Client: The target is an NPCBM/NEW2 domain-containing protein from Kribbella, and the binder is a nanobody, each numbered straight along its chain.
Target sequence: MTLSKIFKYPDTWRDGRYDIADRKQVPGVGGLILGCGDLDPAILELRLANNFSKLKLEFGQSNSSESSDQTLAVRIDANGQYRDQKSVKLNQIAAFEIPVQKVNALKISVYLKETPDCGGFGSAEAVLTNMVLS
Starting nanobody, our first baseline: QVQLQESGGGLVQPGGSLRLSCAASGTAVSDLYLGWYRQAPGKERELVASITPKGRTKYAESVEGRFTISRDNVKNTLYLQMNSLKPEDTAMYYCRDLWNKSWGQGTQVTVSS

The predicted pose of the binder on its target:
């Protein structure tokens, strides 16, 4: 089972190396998050098929984000049920450790917490890194 | 490296229509995450519309229903069709490669009241 078969992210997200907080050139997947708040979140999905017991991952904002005052919300649902949510500001890293025994599908929702408008200049580049399934 | 060049701006009466073009070179528009921004005098630039590599579009609330973002893969060009123009649409319009954060030079749209 390969990560590419179980991990899906939007076509606006790209594998790359990102500067986040005080870390430089960290391998990860990044995507630009525009407004709309939680009405149009970026959705990342893991199809775990009950094959794993633990998920670890980290989120940050790229230091190339245009706005320094945006807060990302990162919400995790497993099998359609809420598990965790954290907020990430520009100089922060949020770490998740989620039990995933008997989890078939996991959804990660990413949006700007204080920018409900679908337009405007405010944006942040979200970065997912250090993802481990065990 | 992608290069972007806008054209098609001009003076138009309220209620009129205009189509902006953004010629891209260096990379196919179907491989880019592209957007149109605008900047009115004394204002911040604002996102007007975006189109993903797979062709999904998003619009600012102020232009939804009036503006349409599109692309022509043969001409390697991004478009913004602007209908039902209002004086508040007066601005310099820019196309942008959202991944590389590079801008075109801009094209002026003026809607006279």
């Amino acid at each position: 089972m390969t990560l590419s078969k179980i991990f899906k992210y939007p076509d606006t997200w790209r594998d790359g190396r990102y500067d986040i907080a005080d870390r430089k050139q960290v391998p990860g997947v990044g995507g630009l998050i525009l407004g709309c708040g939680d009405l149009d979140p970026a959705i990342l999905e893991l199809r775990l098929a009950n094959n794993f017991s633990k998920l670890k991952l980290e989120f940050g904002q790229s230091n190339s984000s245009e706005s320094s005052d945006q807060t990302l919300a990162v919400r995790i649902d497993a099998n359609g049920q809420y598990r965790d949510q954290k907020s990430v500001k520009l100089n922060q890293i949020a770490a998740f450790e989620i039990p995933v025994q008997k989890v078939n599908a996991l959804k990660i929702s990413v949006y700007l917490k204080e920018t409900p408008d679908c337009g405007g200049f405010g944006s942040a580049e979200a970065v997912l890194t250090n993802m481990v399934l065990s | 490296q992608v290069q972007l060049q806008e054209s098609g701006g001009g003076l138009v009466q309220p209620g009129g229509s205009l189509r902006l073009s953004c010629a891209a070179s260096g990379t196919a528009v179907s491989d880019l995450y592209l957007g149109w921004y605008r900047q009115a005098p004394g204002k911040e630039r604002e996102l007007v519309a975006s189109i993903t590599p797979k062709g999904r579009t998003k619009y600012a609330e102020s232009v939804e229903g009036r503006f349409t973002i599109s692309r022509d893969n043969v001409k390697n060009t991004l478009y913004l069709q602007m209908n039902s123009l209002k004086p508040e649409d007066t601005a310099m319009y820019y196309c942008r490669d959202l991944w590389n954060k590079s801008w075109g030079q801009g094209t002026q749209v003026t809607v006279s009241s």

Consultant: Everything said here about structure or outcome comes from a computed model; nothing has been measured at the bench.

Client: Should I expect isoleucine in place of Pro53, in CDR2, to leave binding to the target intact, or change it?

Consultant: Change it, for the worse, by prediction. In the baseline, Pro53 packs against the target's Asp11. The model can't place Ile53 reliably, so its contacts don't explain the loss. Perhaps a greasy side chain gains little beside a charged aspartate. The baseline stands.

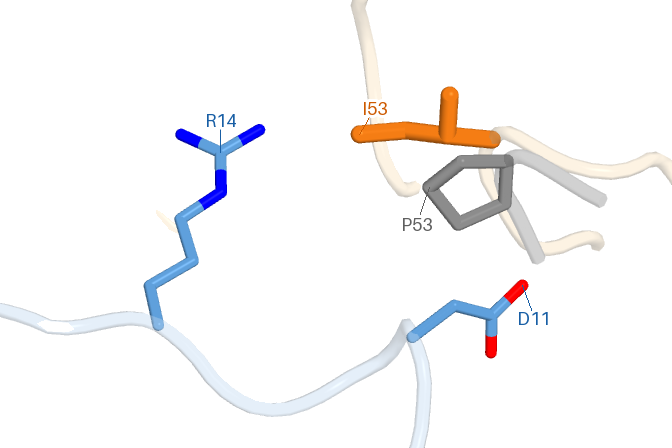
Isoleucine in place of Pro53, with the old side chain in gray, the new one in orange, and the target's Asp11 and Arg14 in blue. These views use one predicted model apiece and draw its polar contacts as dashes; the discussion ignores those that don't recur across predictions.

Client: If we swap in phenylalanine for Tyr33, in CDR1, does the binder hold onto the target any differently?

Consultant: Not really; the prediction is about the same. Tyr33 lies against the target's Thr12 and Leu32, and Phe33 does likewise. The ring seems to matter here more than the hydroxyl. The baseline stays unchanged.

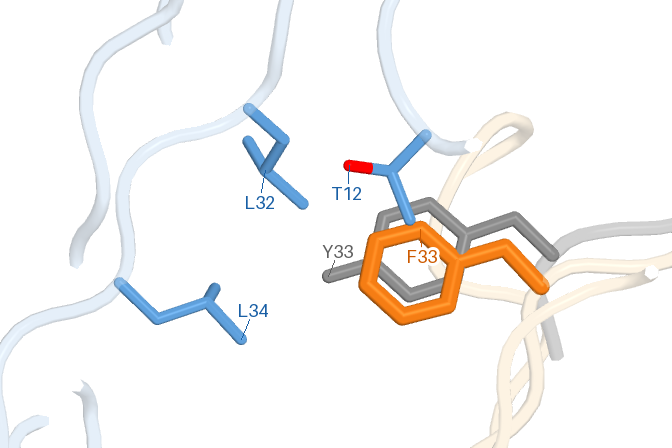
Phenylalanine in place of Tyr33, near the target's Thr12, Leu32 and Leu34.

Client: If we make a double swap in CDR2, arginine in place of Pro53 and serine in place of Lys54, do we lose affinity?

Consultant: Yes, predicted affinity falls. Pro53 and Lys54 both pack on the target's Asp11, and Lys54 also hydrogen-bonds to it through its own backbone. Neither replacement settles into a trustworthy position, so the contacts can't say why, or which swap does the harm. We keep the baseline.

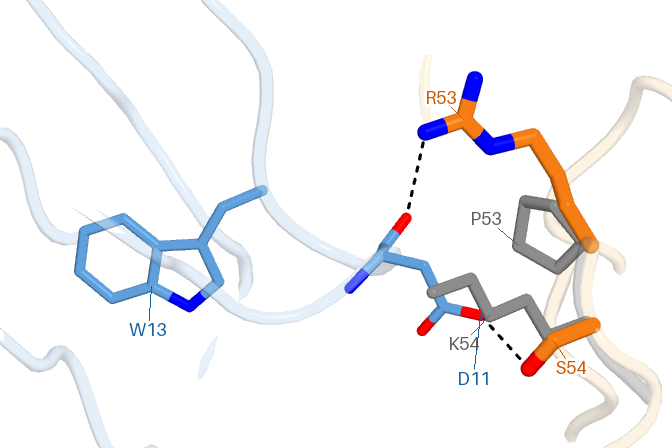
Arginine in place of Pro53 and serine in place of Lys54, near the target's Asp11 and Trp13.

Client: I'd welcome your opinion on another pair: phenylalanine in place of Tyr59, in CDR2, with glycine in place of Leu98, in CDR3. Does it push the affinity of the binder up or down?

Consultant: Down, and by a large margin, in the model. Tyr59 only grazes the target's Cys118, while Leu98 packs on its Leu32. Glycine has no side chain to fill that greasy contact, which may be the cost, but this mutant alone can't separate the two swaps. The baseline holds.

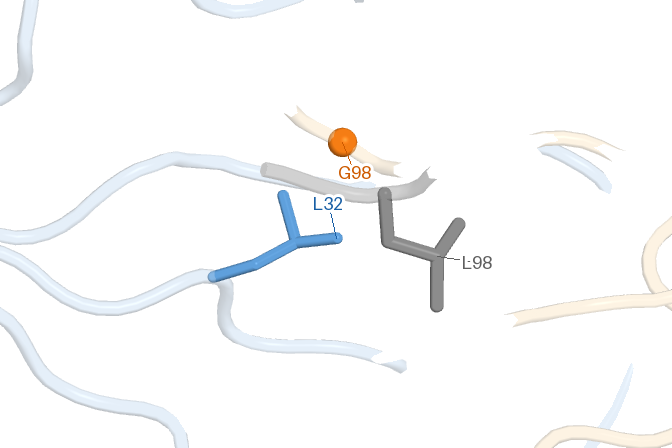
Glycine in place of Leu98, laid onto the earlier design's pose, near the target's Leu32.

Client: Does phenylalanine in place of Arg96, together with tyrosine in place of Leu98, both in CDR3, strengthen the binding of the binder to the target?

Consultant: No, binding is predicted to get weaker. Arg96 forms a salt bridge with the target's Glu66, and phenylalanine has no charge with which to keep it. Leu98 packs on the target's Leu32; the model is unsure where Tyr98 goes. The two effects can't be told apart, and the baseline remains.

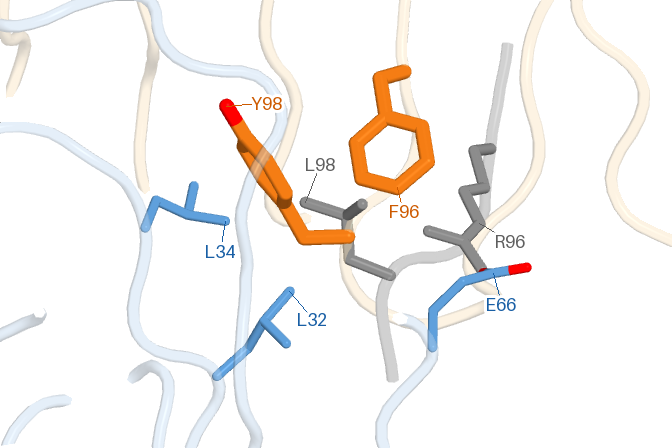
Phenylalanine in place of Arg96 and tyrosine in place of Leu98, near the target's Leu32, Leu34 and Glu66.

Client: Staying in CDR3, should I expect alanine in place of Leu98 plus glycine in place of Lys101 to leave binding intact, or change it?

Consultant: Change it, for the worse, on the computed ranking. Leu98 has its contact with the target's Leu32, whereas Lys101 lightly touches Ser64 and Glu125. Alanine is probably too small to replace leucine's packing, though the lysine's removal may contribute. The baseline is kept.

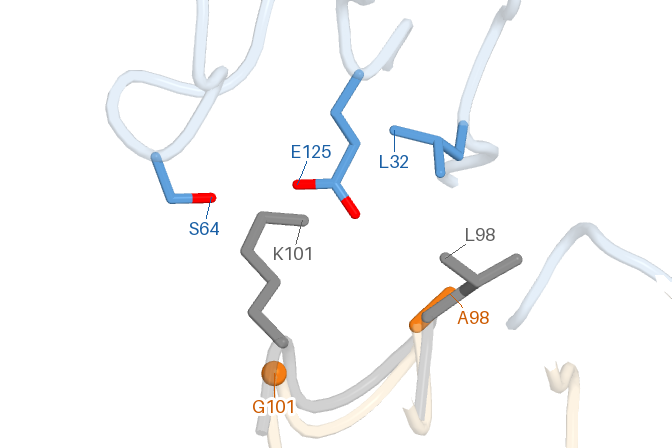
Alanine in place of Leu98 and glycine in place of Lys101, laid onto the earlier design's pose, near the target's Leu32, Ser64 and Glu125.

Client: Back to CDR1. If we swap in leucine for Tyr33, does the binder hold on any differently?

Consultant: Yes, it is predicted to lose hold. Tyr33 rests on the target's Thr12 and Leu32. Leucine is greasy too, but it lacks the flat aromatic ring that phenylalanine preserves, which may be why it falls short. Its modelled position is uncertain. No change to the baseline.

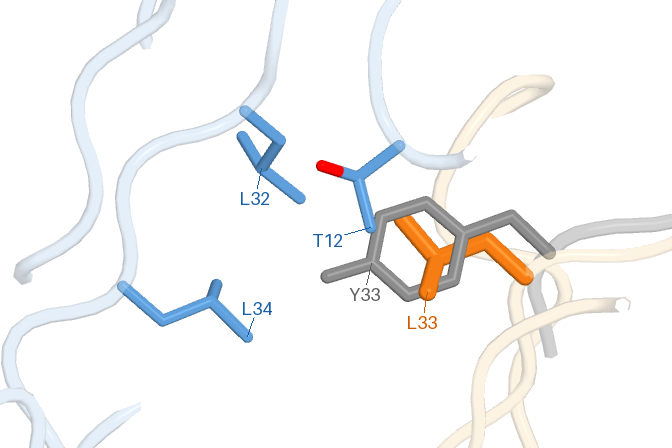
Leucine in place of Tyr33, near the target's Thr12, Leu32 and Leu34.

Client: If we make phenylalanine in place of Tyr59 on its own, do we lose affinity?

Consultant: No, affinity is predicted to be about the same. Tyr59 has only a glancing contact with the target's Cys118, and Phe59 has no lasting one, so there is little to lose. That makes Leu98 to glycine the likelier culprit in the earlier pair. The baseline still stands.

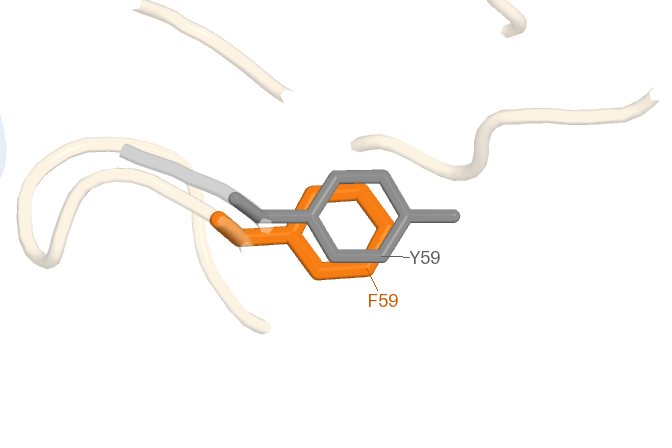
Phenylalanine in place of Tyr59, with no target residue close enough to be drawn.

Client: What about arginine in place of Tyr33? Up or down?

Consultant: Down, with a large predicted loss. Tyrosine's ring covers the target's Thr12 and Leu32; arginine would bring a positive charge to a spot with a greasy leucine and no acidic partner among those contacts. That is a plausible reason, but the mutant's pose is unreliable. The baseline survives.

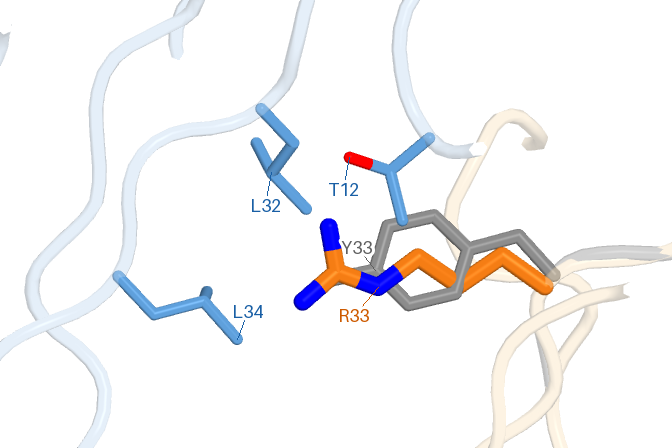
Arginine in place of Tyr33, laid onto the earlier design's pose, near the target's Thr12, Leu32 and Leu34.

Client: Does leucine in place of Ser50, at the start of CDR2, strengthen the binding?

Consultant: Yes, the model predicts much stronger binding. Ser50 merely brushes the target's Leu34, while Leu50 packs on it, a better match of greasy with greasy. Nearby, Lys58 trades its salt bridge with the target's Asp40 for one with Asp38, and Leu47 moves its packing from Leu34 to Gly119. This mutant becomes the baseline.

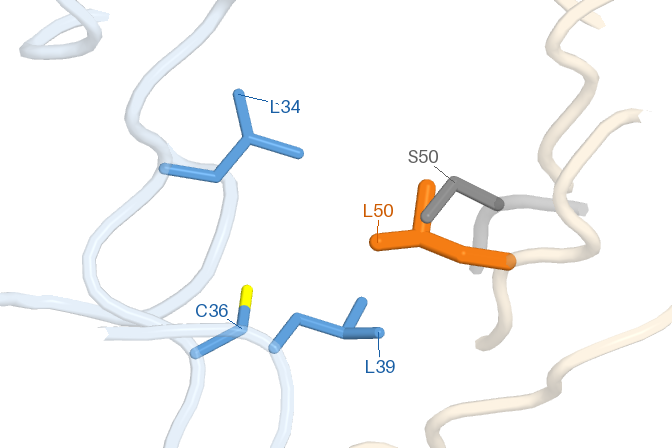
Leucine in place of Ser50, near the target's Leu34, Cys36 and Leu39.

Client: On that baseline, should I expect phenylalanine in place of Tyr33 plus glutamate in place of Asn100, in CDR3, to leave binding intact, or change it?

Consultant: Change it, for the better, by prediction. Asn100 scarcely meets the target's Arg14; Glu100 forms a salt bridge with it, pairing opposite charges. Phe33 keeps Thr12 and Leu32 and adds Leu34. Since phenylalanine alone was neutral on the first baseline, glutamate is the likelier source of the gain, though that isn't proven here. Both swaps carry forward.

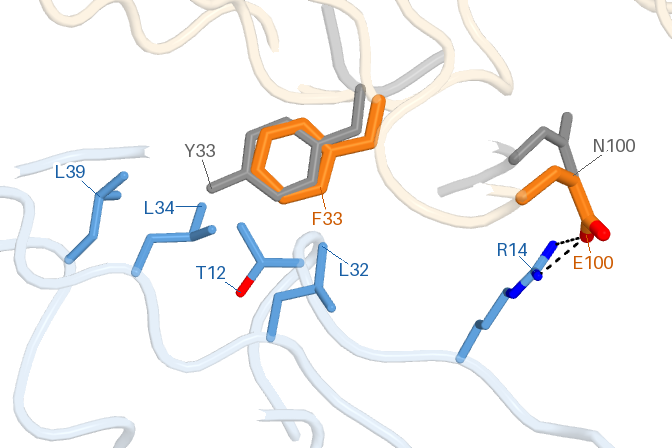
Phenylalanine in place of Tyr33 and glutamate in place of Asn100, near the target's Thr12, Arg14, Leu32, Leu34 and Leu39.

Client: If we swap in asparagine for Arg56 and glycine for Lys58, both in CDR2, does the binder hold on any differently?

Consultant: Yes, it loses hold badly in the prediction. Arg56 makes slight contact with the target's Asp38 and Leu39. Lys58 does more, packing on Cys36 and Leu39 and forming a salt bridge with Asp38. Neither replacement keeps a steady contact, and glycine can't supply the lost charge. The pair isn't separated, so the blame stays shared. The baseline is unchanged.

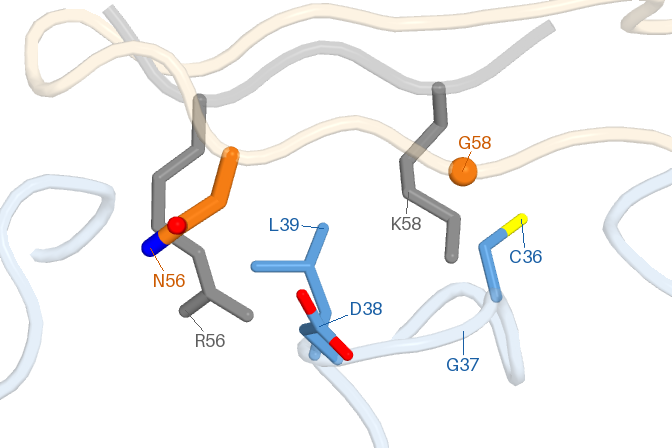
Asparagine in place of Arg56 and glycine in place of Lys58, near the target's Cys36, Gly37, Asp38 and Leu39.

Client: If we make isoleucine in place of Phe33, do we lose affinity?

Consultant: Yes, predicted affinity falls sharply. Phe33 packs on the target's Thr12, Leu32 and Leu34; Ile33 keeps only Thr12. The whole pose shifts, and new salt bridges from Arg56 and Lys58 to the target's Asp40 don't rescue it. As with leucine, losing the aromatic ring is a likely cause. Phe33 stays in the baseline.

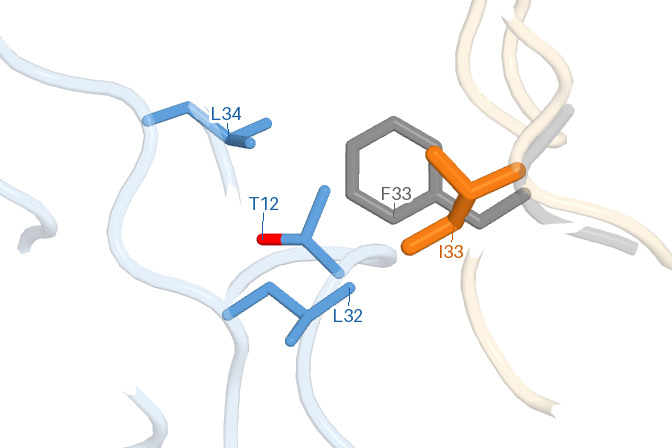
Isoleucine in place of Phe33, near the target's Thr12, Leu32 and Leu34.

Client: And valine in place of Leu50: does it push affinity up or down?

Consultant: Down, on the model's ranking. In this baseline Leu50 lightly touches the target's Leu34, Cys36 and Leu39; Val50 reaches only Leu34 and Leu39. Valine's smaller side chain probably fills the space less well. Phe33 also loses its packing on Leu34, and Tyr37 its contacts with Gly119. Leu50 is retained.

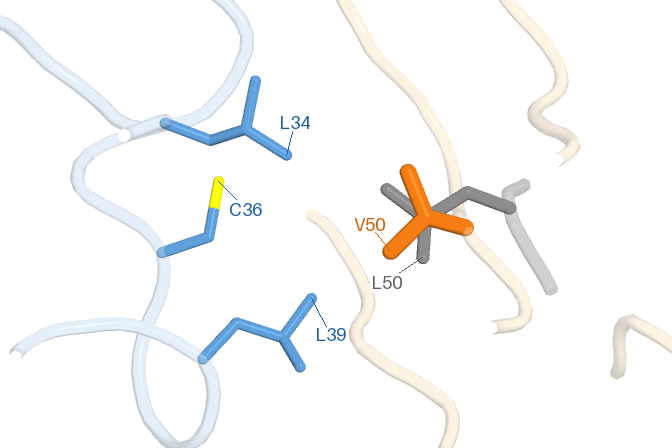
Valine in place of Leu50, near the target's Leu34, Cys36 and Leu39.

Client: Does glycine in place of Lys54, in CDR2, strengthen the binding?

Consultant: Yes, it is predicted to strengthen binding. Lys54 packs on the target's Asp11 and hydrogen-bonds to it through its backbone. Gly54 gives up the packing but keeps the backbone bond, so the lysine side chain looks dispensable. The contacts don't show where the gain comes from. Gly54 joins the baseline.

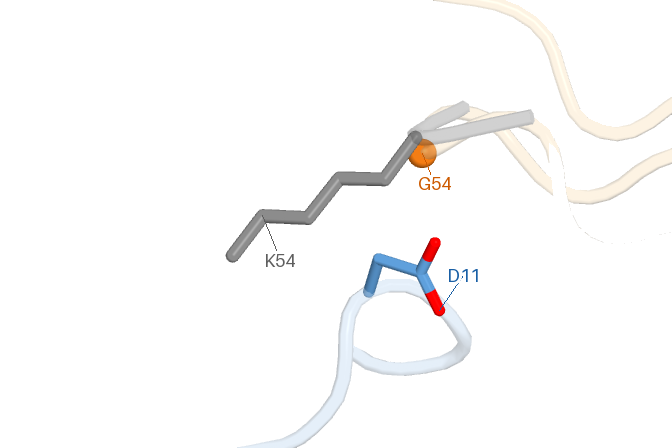
Glycine in place of Lys54, near the target's Asp11.

Client: Should I expect tyrosine in place of both Arg96 and Leu98, in CDR3, to leave binding intact, or change it?

Consultant: Change it, much for the worse, by prediction. Arg96 holds the target's Glu66 in a salt bridge; uncharged Tyr96 just skims it. Tyr98 packs on Leu32 instead of Leu34. Nearby, Trp99 loses its side-chain hydrogen bond to the backbone of Thr12. The lost charge pairing is a likely factor, but the swaps aren't separated. The baseline stays put.

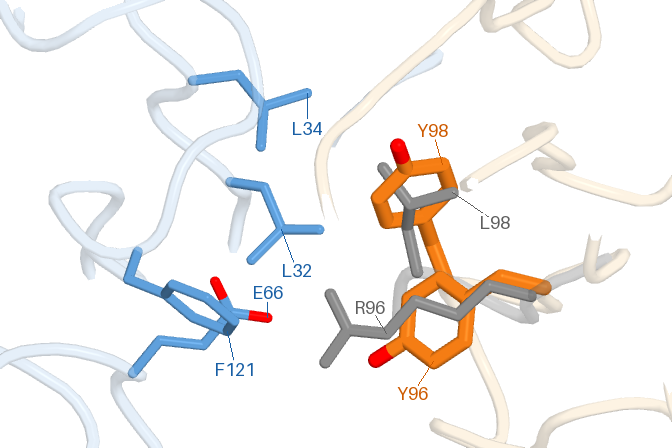
Tyrosine in place of Arg96 and Leu98, near the target's Leu32, Leu34, Glu66 and Phe121.

Client: Which design is the overall best?

Consultant: The current baseline, predicted to be far better than the starting nanobody. It carries phenylalanine in place of Tyr33, leucine in place of Ser50, glycine in place of Lys54 and glutamate in place of Asn100.
Final sequence: QVQLQESGGGLVQPGGSLRLSCAASGTAVSDLFLGWYRQAPGKERELVALITPGGRTKYAESVEGRFTISRDNVKNTLYLQMNSLKPEDTAMYYCRDLWEKSWGQGTQVTVSS

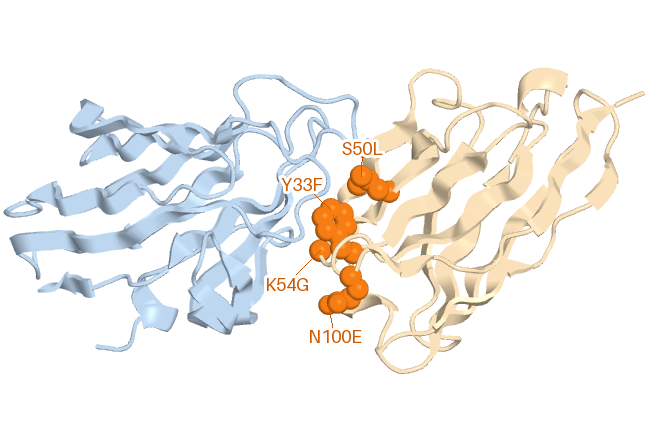
The whole final complex, with the target in pale blue, the binder in pale orange, and the side chains that differ from the start as orange spheres.

Client: So what does this target want from a binder?

Consultant: The predictions favor greasy side chains over the target's Leu32 and Leu34. At position 33, use an aromatic ring: phenylalanine and tyrosine rank alike, while leucine, isoleucine and arginine all lose. At 50, leucine beats both serine and valine. At 98, keep leucine; glycine, alanine and tyrosine all appear in losing pairs, with the case against glycine the clearest.

Around that patch, match charges. Glutamate at 100 suits the target's Arg14, arginine at 96 suits Glu66, and lysine at 58 suits Asp38. The evidence for each comes from paired swaps, so it is suggestive rather than settled; that also applies to keeping Arg56, which reaches Asp11 in the final model.

Beside Asp11, keep Pro53, since isoleucine there loses. Glycine is favored at 54, where the backbone makes the lasting contact; serine was seen only alongside a change at 53, so it remains unresolved. Position 59 tolerates phenylalanine and offers little to gain from that swap. Above all, avoid trimming Leu98, putting a non-aromatic side chain at 33, or stripping the charges at 56 and 58 together.